Scientist: How does a binder cover a hydrophobic strand surface while also accommodating the charged side chains around it? That is the problem at this site on the addiction module toxin RelE from Methanobrevibacter.

The target: MKKYKIQIIRKYKNYLDDLKKSNLSLQNQLCDKIKEIQKNPYKSKFKTIKNTDGCRRARSGDYRIIYFVERETIFITKIDLRKNIYKSNSNVKNFNNNIT

The starting nanobody: QVQLVESGGGMVQPGGSLRLSCAASGFTFRNRIMSWVRRAPGKGPEWVSYIVGIFDAILYADSVKGRFTISRDNAKNTLYLQMNSLKPEDTALYYCARVNGARGGRDYWGQGTQVTVSS

Co-folded model of the target and the binder:
Amino acid sequence: MKKYKIQIIRKYKNYLDDLKKSNLSLQNQLCDKIKEIQKNPYKSKFKTIKNTDGCRRARSGDYRIIYFVERETIFITKIDLRKNIYKSNSNVKNFNNNIT
Amino acid sequence: QVQLVESGGGMVQPGGSLRLSCAASGFTFRNRIMSWVRRAPGKGPEWVSYIVGIFDAILYADSVKGRFTISRDNAKNTLYLQMNSLKPEDTALYYCARVNGARGGRDYWGQGTQVTVSS
């Protein structure tokens, strides 16, 4: 049985953690969808996104979860409302500075 | 014809720093998922970092967080890995790779550049 690890960008991990206090129902909804992705990230309802190198999206109410799979790991790269999900945020943070 | 050419490896003492470069040709990696991957002697490949261009997202393996920084220069089509506070366990052949999420893997990678951390 193949078990996928989940890796979530810190920004969205923090967002999910904050939801435990501010909106537990939404936290449960999004986490349940992530568990569904973990069980089978290639389900047909998790559609590939054009021009993203095979990123996939899962729907959870008004939210979208974007991820990609590499080997045995699922990388959750964005969790946001449908209207925001395809926006680039390249000028929000300097990549070189935010991680060191 | 896609090419990825890594450079900047070498020998350093523990605590030292190195900066790796990956020159890409045959494609523009501005919106691509790009990765640094390493293979230590006798071990399988281990992901080090991802940059997800379309979403401006960066991920690091726990073993390198706070020490390594991935970056890119889209005008030069070049990916970088700044490695600080190097440890003997960072000794590995380091590859730059392009990720194909539809296949769950990497579809192009270079020959690698050797990093050796030893006193």

Colleague: Every structure and binding outcome here is computed, and none is measured. Numbering runs sequentially along each chain, without an antibody scheme, and substitutions are always in the binder.

Scientist: My budget only covers improvements. Does aspartate 107 to serine qualify? This CDR3 residue has no steady target contact.

Colleague: It qualifies; predicted binding goes up, making this the running best. Serine finds no steady partner either, so contacts don't explain the gain. Shedding negative charge near the site's acidic residues may help.

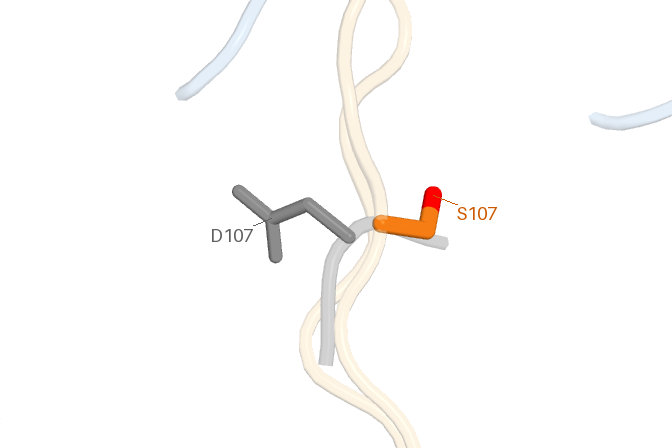
Aspartate 107 to serine, old side chain gray and new orange; target residues, otherwise blue, are too distant to draw. The close-ups each come from a single predicted structure, whose polar contacts are dashed; only those that persist from model to model count as bonds in the text.

Scientist: Before I order glycine 101 to isoleucine, does it hurt? This CDR3 glycine makes a backbone-to-backbone hydrogen bond with target Asp53.

Colleague: No, it's predicted to be essentially neutral, so glycine stays. Isoleucine keeps the bond and meets target Gly54 and Phe68, but the pose shifts and binder Arg98 loses its salt bridge to target Asp53. Gains and losses may cancel.

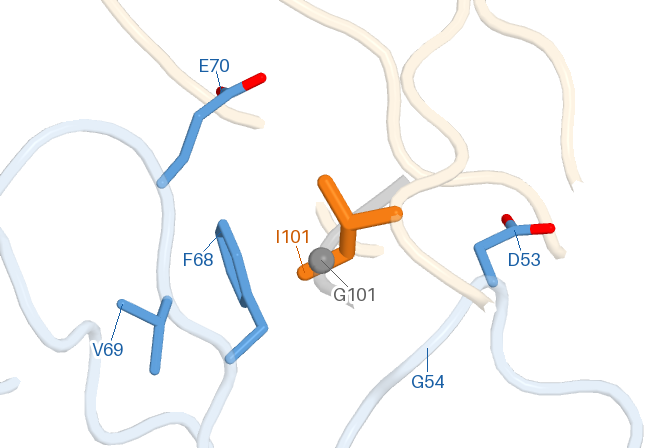
Glycine 101 to isoleucine, with target Asp53, Gly54 and Phe68.

Scientist: Would the complex be more or less stable with arginine 32 to leucine, valine 52 to tyrosine, isoleucine 54 to phenylalanine and valine 99 to tyrosine? Spanning all three CDRs, these residues touch target Asp53, Phe68, Thr52 and Glu70, respectively.

Colleague: Far less stable in the prediction, so the set is dropped. No reliable binding arrangement emerges. Losing Arg32's salt bridge while adding three bulky rings could be responsible, but no substitution can be singled out.

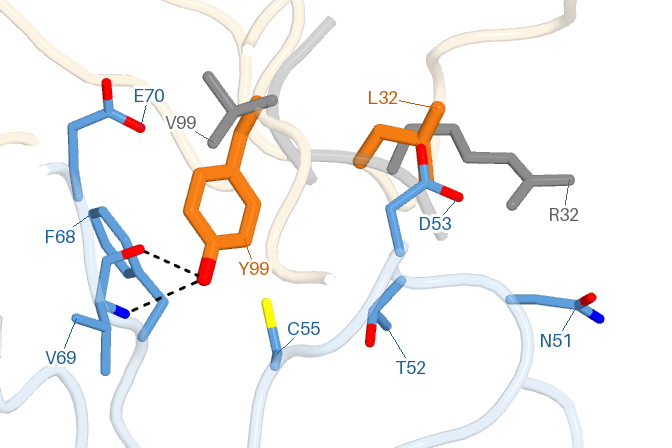
Valine 99 to tyrosine and arginine 32 to leucine, with target Asp53, Phe68 and Glu70.

Scientist: Would isoleucine 58 to threonine make a stronger or weaker binder? This CDR2 residue only grazes target Ile9 and Phe95.

Colleague: Neither; predicted binding is comparable, and isoleucine stays. Threonine still brushes Ile9, while binder Tyr50 loses its hydrogen bond to target Glu70. Position 58 seems peripheral.

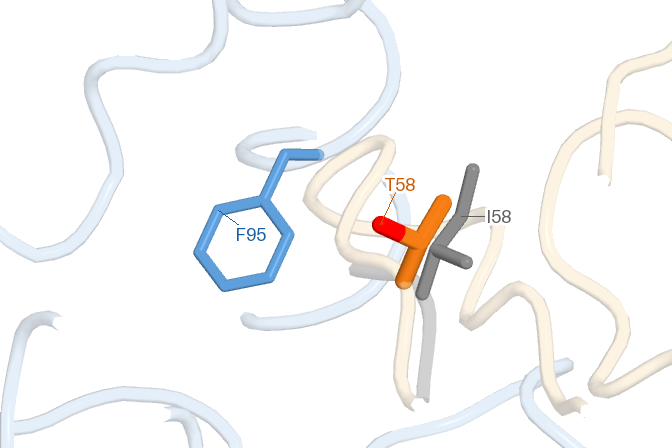
Isoleucine 58 to threonine, with target Phe95.

Scientist: Does tyrosine 50 to alanine qualify as an improvement? This CDR2 tyrosine lies against target Phe68, Glu70 and Phe75, hydrogen-bonding to Glu70.

Colleague: It doesn't; predicted binding goes down, so tyrosine stays. Alanine makes no lasting contact, and the pose shifts. A methyl group probably cannot replace a ring nestled against two phenylalanines.

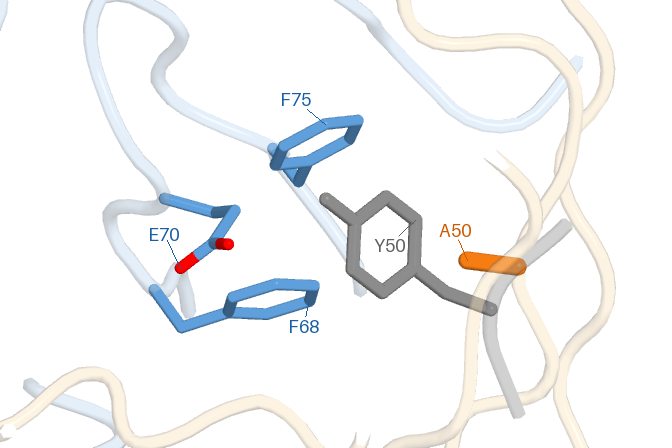
Tyrosine 50 to alanine, with target Phe68, Glu70 and Phe75.

Scientist: Does phenylalanine 55 to isoleucine hurt? That CDR2 ring rests on target Ile66, Lys78 and Tyr86.

Colleague: No, it's predicted to help, and it joins the running best. Isoleucine keeps those partners and adds target Thr77, while binder Arg32 and Ile54 reach target Asn51 and Tyr86, respectively. The branched shape may fit this pose better.

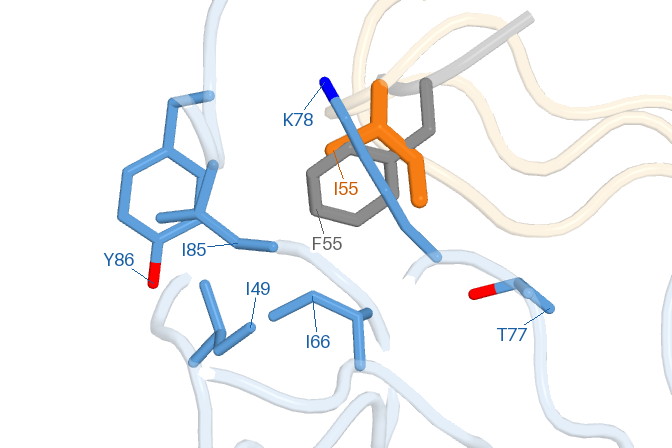
Phenylalanine 55 to isoleucine, with target Ile66, Thr77, Lys78 and Tyr86.

Scientist: Is the complex more or less stable with isoleucine 54 to alanine, isoleucine 55 to phenylalanine, glycine 101 to alanine and alanine 102 to tyrosine? Ile54 touches target Thr52 and Tyr86, Ile55 and Gly101 sit as described, and Ala102 in CDR3 skims target Tyr42, Asp53 and Gly54.

Colleague: More stable, as modelled, and all four carry forward. In a shifted pose, Ala54 keeps target Thr52, and Phe55 meets target Ile49, Thr52, Cys55 and Ile66. Ala101 retains its backbone bond and adds target Gly54 and Phe68, while Tyr102 covers target Thr48, Asp53 and Gly54. Fuller coverage of that loop may explain the joint gain.

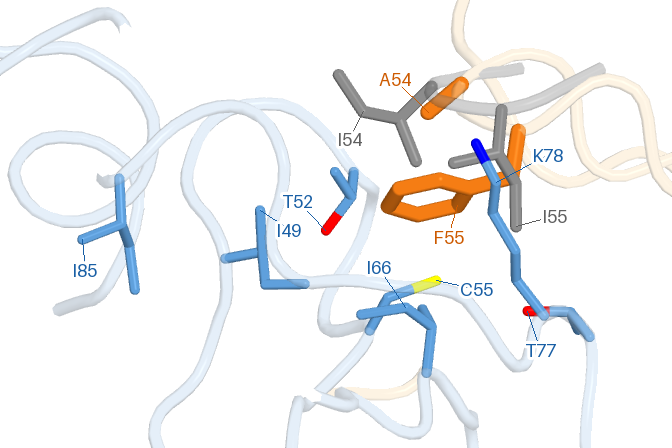
Isoleucine 55 to phenylalanine and isoleucine 54 to alanine, with target Ile49, Thr52, Cys55 and Ile66.

Scientist: Stronger or weaker with phenylalanine 29 to isoleucine, at a CDR1 position lacking steady target contact?

Colleague: Neither, by prediction, so it isn't kept. Isoleucine also stays off the target, which probably explains it.

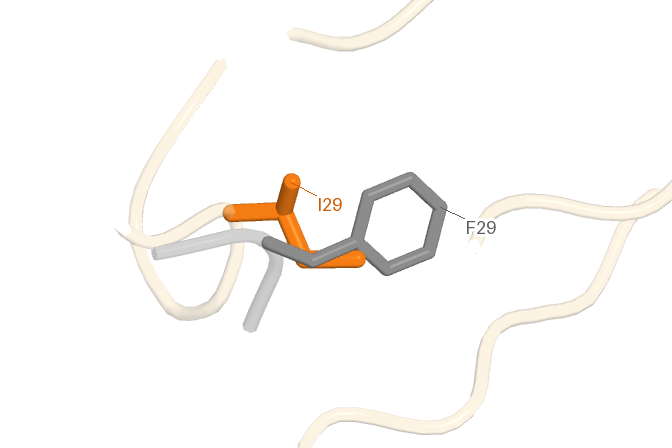
Phenylalanine 29 to isoleucine, with no target residue near enough to draw.

Scientist: Does aspartate 56 to asparagine earn a place in my budget? This CDR2 residue has no regular target partner.

Colleague: It doesn't; predicted binding is flat, and aspartate stays. Asparagine finds no partner either, so this charge seems unimportant.

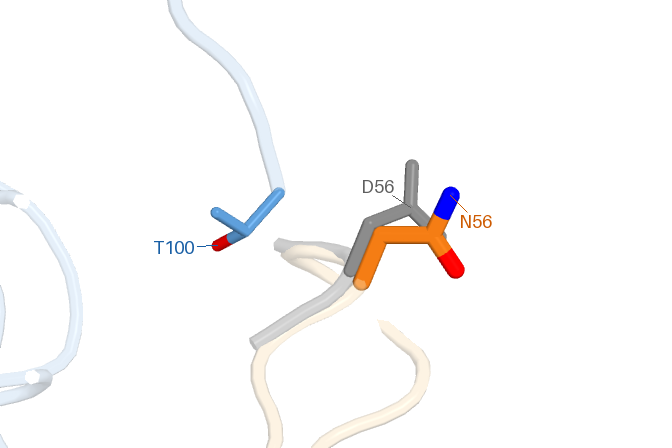
Aspartate 56 to asparagine, with target Thr100.

Scientist: Would alanine 54 to leucine hurt, where CDR2 touches target Thr52?

Colleague: No, it's computed as essentially neutral; alanine stays. Leucine adds target Tyr86, but binder Ile33 loses its hold on target Asp53, and binder Phe55 leaves Thr52, perhaps offsetting the gain.

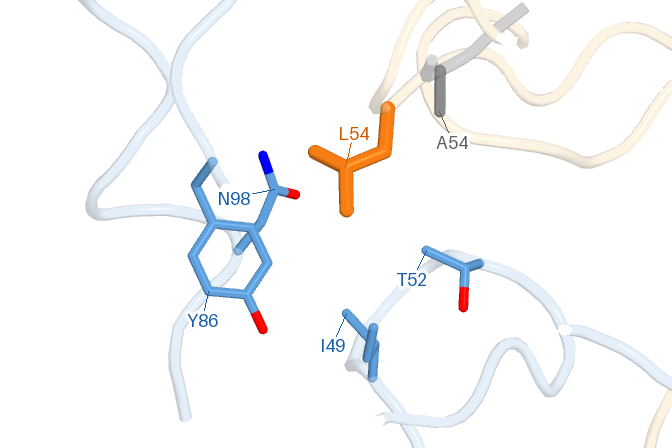
Alanine 54 to leucine, with target Thr52 and Tyr86.

Scientist: What happens to the complex with arginine 30 to serine, alanine 54 to leucine, tyrosine 102 to glycine and serine 107 to aspartate? Arg30 in CDR1 has no steady contact, Ala54 and Tyr102 lie on the target's Asp53 loop, and Ser107 grazes target Glu70.

Colleague: It's predicted to be less stable, so the running best stands. Ser30 remains uninvolved and Leu54 touches target Thr52, but Gly102 hardly reaches the loop and Asp107 sits near Glu70. Lost ring packing and charge repulsion may both contribute.

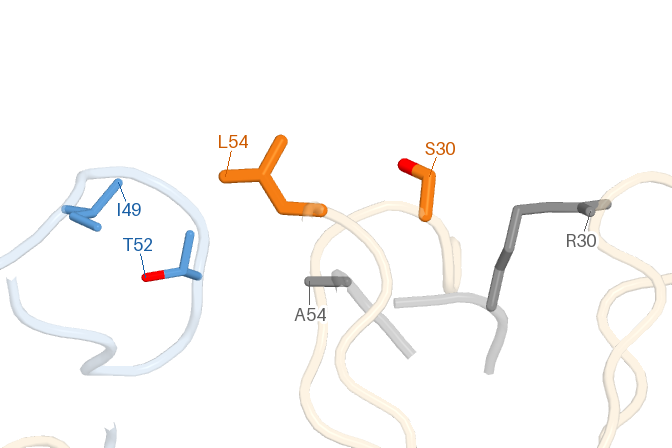
Alanine 54 to leucine and arginine 30 to serine, with target Ile49 and Thr52.

Scientist: Stronger or weaker with asparagine 31 to tyrosine, alanine 54 to glutamine, valine 99 to histidine and alanine 101 to tyrosine? Asn31 in CDR1 brushes target Asn51 and Thr52; the others touch target Thr52, Glu70, and the Gly54 and Phe68 pair, respectively.

Colleague: Far weaker in the prediction; none is kept. Tyr101 gains a hydrogen bond to Glu70, but binder Tyr50 loses its bond and packing there, and the other three new residues make only glancing contact. The added ring may compete with Tyr50, though this trial doesn't isolate it.

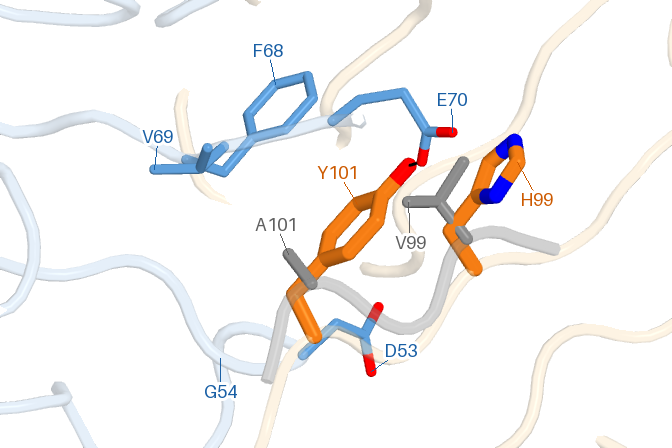
Alanine 101 to tyrosine and valine 99 to histidine, with target Asp53, Phe68 and Glu70.

Scientist: Does alanine 57 to glutamate qualify as an improvement? This CDR2 alanine rests against target Thr77.

Colleague: It doesn't; computed binding is flat, and alanine stays. Glutamate forms salt bridges with target Lys11 and Lys78, touches target Ile9 and hydrogen-bonds to target Tyr12. The cost of stripping water from those charges may cancel the benefit.

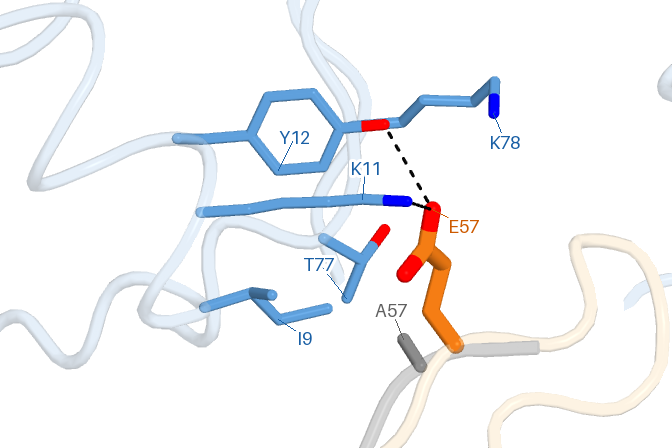
Alanine 57 to glutamate, with target Lys11, Tyr12 and Lys78.

Scientist: Before I order phenylalanine 29 to isoleucine, aspartate 56 to asparagine, leucine 59 to tyrosine and arginine 98 to lysine together, do they hurt? The first two lack steady contacts, Leu59 in CDR2 touches target Ile9 and Phe75, and Arg98 in CDR3 salt-bridges target Asp53.

Colleague: No, they're predicted to help, and this becomes the running best. Tyr59 keeps leucine's partners, adds target Gln7 and Thr77, and hydrogen-bonds to the backbone of target Ile76 and Thr77. Lys98 only brushes Asp53, while Ile29 and Asn56, each neutral alone, remain uninvolved. Tyrosine anchoring the strand is a plausible cause, but it isn't tested separately.

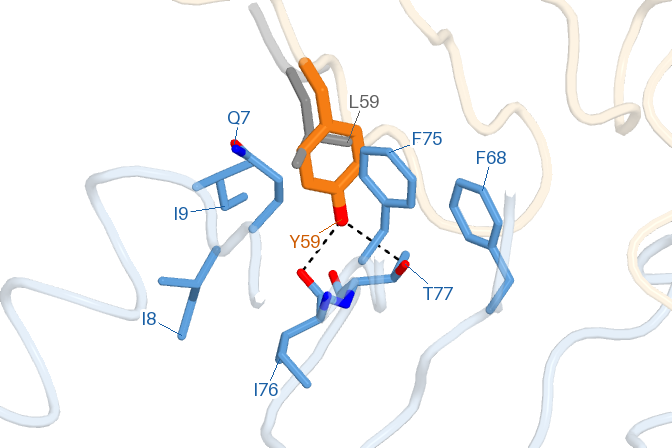
Leucine 59 to tyrosine, with target Gln7, Ile9, Phe75, Ile76 and Thr77.

Scientist: More or less stable with asparagine 56 to glycine, tyrosine 59 to leucine, lysine 98 to arginine and tyrosine 102 to serine? The first three sit as just described, and Tyr102 covers target Thr48, Asp53 and Gly54.

Colleague: Less stable, as modelled, so the set is dropped. Gly56 has no steady partner and Arg98 regains its salt bridge, but Leu59 lacks the backbone bonds and Ser102 merely skims the loop. The bridge apparently cannot make up for losing both tyrosines.

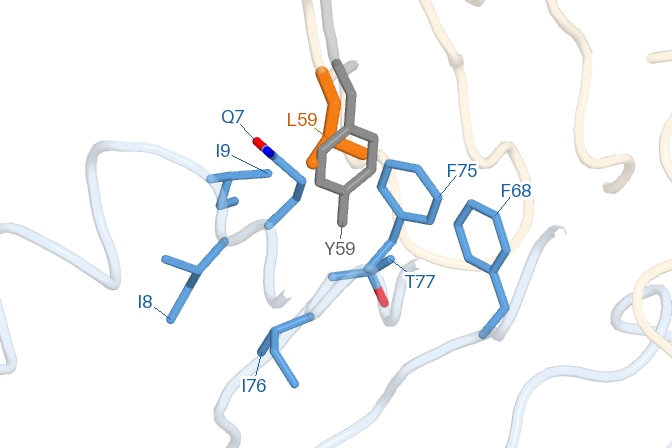
Tyrosine 59 to leucine, with target Ile9, Phe75, Ile76 and Thr77.

Scientist: Stronger or weaker with isoleucine 33 to threonine, valine 52 to leucine, alanine 57 to tyrosine and tyrosine 102 to methionine? Ile33 in CDR1 holds target Asp53 and Phe68, Val52 meets target Phe68 and Thr77, Ala57 touches Thr77, and Tyr102 covers the loop.

Colleague: Far weaker by prediction, and none carries forward. The binder can't be placed with confidence, so contacts offer no explanation. Crowding near Thr77 and poorer loop packing are possibilities.

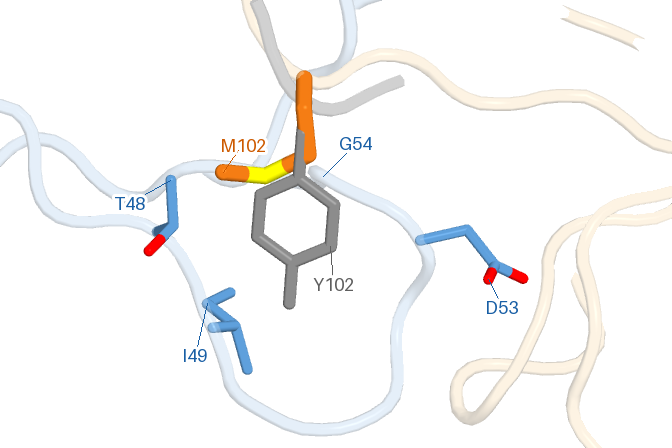
Tyrosine 102 to methionine, with target Thr48, Asp53 and Gly54.

Scientist: Do asparagine 56 to proline, lysine 98 to histidine, tyrosine 102 to asparagine and serine 107 to leucine qualify for my budget? Asn56 has no steady contact, Lys98 and Ser107 graze target Asp53 and Glu70, respectively, and Tyr102 lies on the loop.

Colleague: They don't; predicted binding falls sharply, so the running best stands. His98 hydrogen-bonds to Asp53, but Asn102 scarcely reaches the loop, and Pro56 and Leu107 lack steady partners. Target Glu70 also loses binder Tyr50's hydrogen bond and binder Val99's packing. Several losses probably combine.

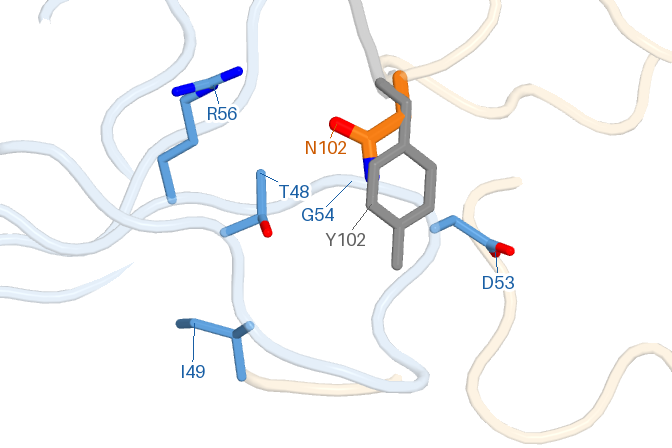
Tyrosine 102 to asparagine, with target Thr48, Asp53 and Gly54.

Scientist: Which design is best overall?

Colleague: The one carrying phenylalanine 29 to isoleucine, isoleucine 54 to alanine, aspartate 56 to asparagine, leucine 59 to tyrosine, arginine 98 to lysine, glycine 101 to alanine, alanine 102 to tyrosine and aspartate 107 to serine. It is predicted to bind far better than the start, with a confidently modelled interface.

Its sequence: QVQLVESGGGMVQPGGSLRLSCAASGFTIRNRIMSWVRRAPGKGPEWVSYIVGAFNAIYYADSVKGRFTISRDNAKNTLYLQMNSLKPEDTALYYCAKVNAYRGGRSYWGQGTQVTVSS

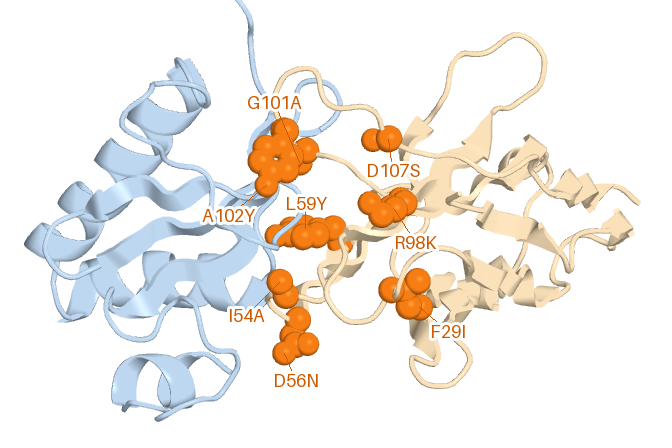
The final complex, target pale blue and binder pale orange, with side chains that differ from the start as orange spheres.

Scientist: So what does this target want from a binder?

Colleague: On the strands, the predictions favor rings that also hydrogen-bond: binder Tyr50 against target Phe68, Glu70 and Phe75, and binder Tyr59 reaching the backbone of target Ile76 and Thr77. Binder Trp47, Val52 and a hydrophobic residue at 55 fill in around them. At the target's Asp53 loop, they favor the binder's Arg32 salt bridge, backbone bonds from Ile33 and a small residue at 101, and tyrosine at 102. The evidence for Tyr59 and Tyr102 comes only from combined substitutions.

The predictions argue against trimming Tyr50 to alanine, replacing Tyr102, placing aspartate at 107, or enlarging several interface residues at once. Extra contacts, even salt bridges, do not by themselves ensure better predicted binding.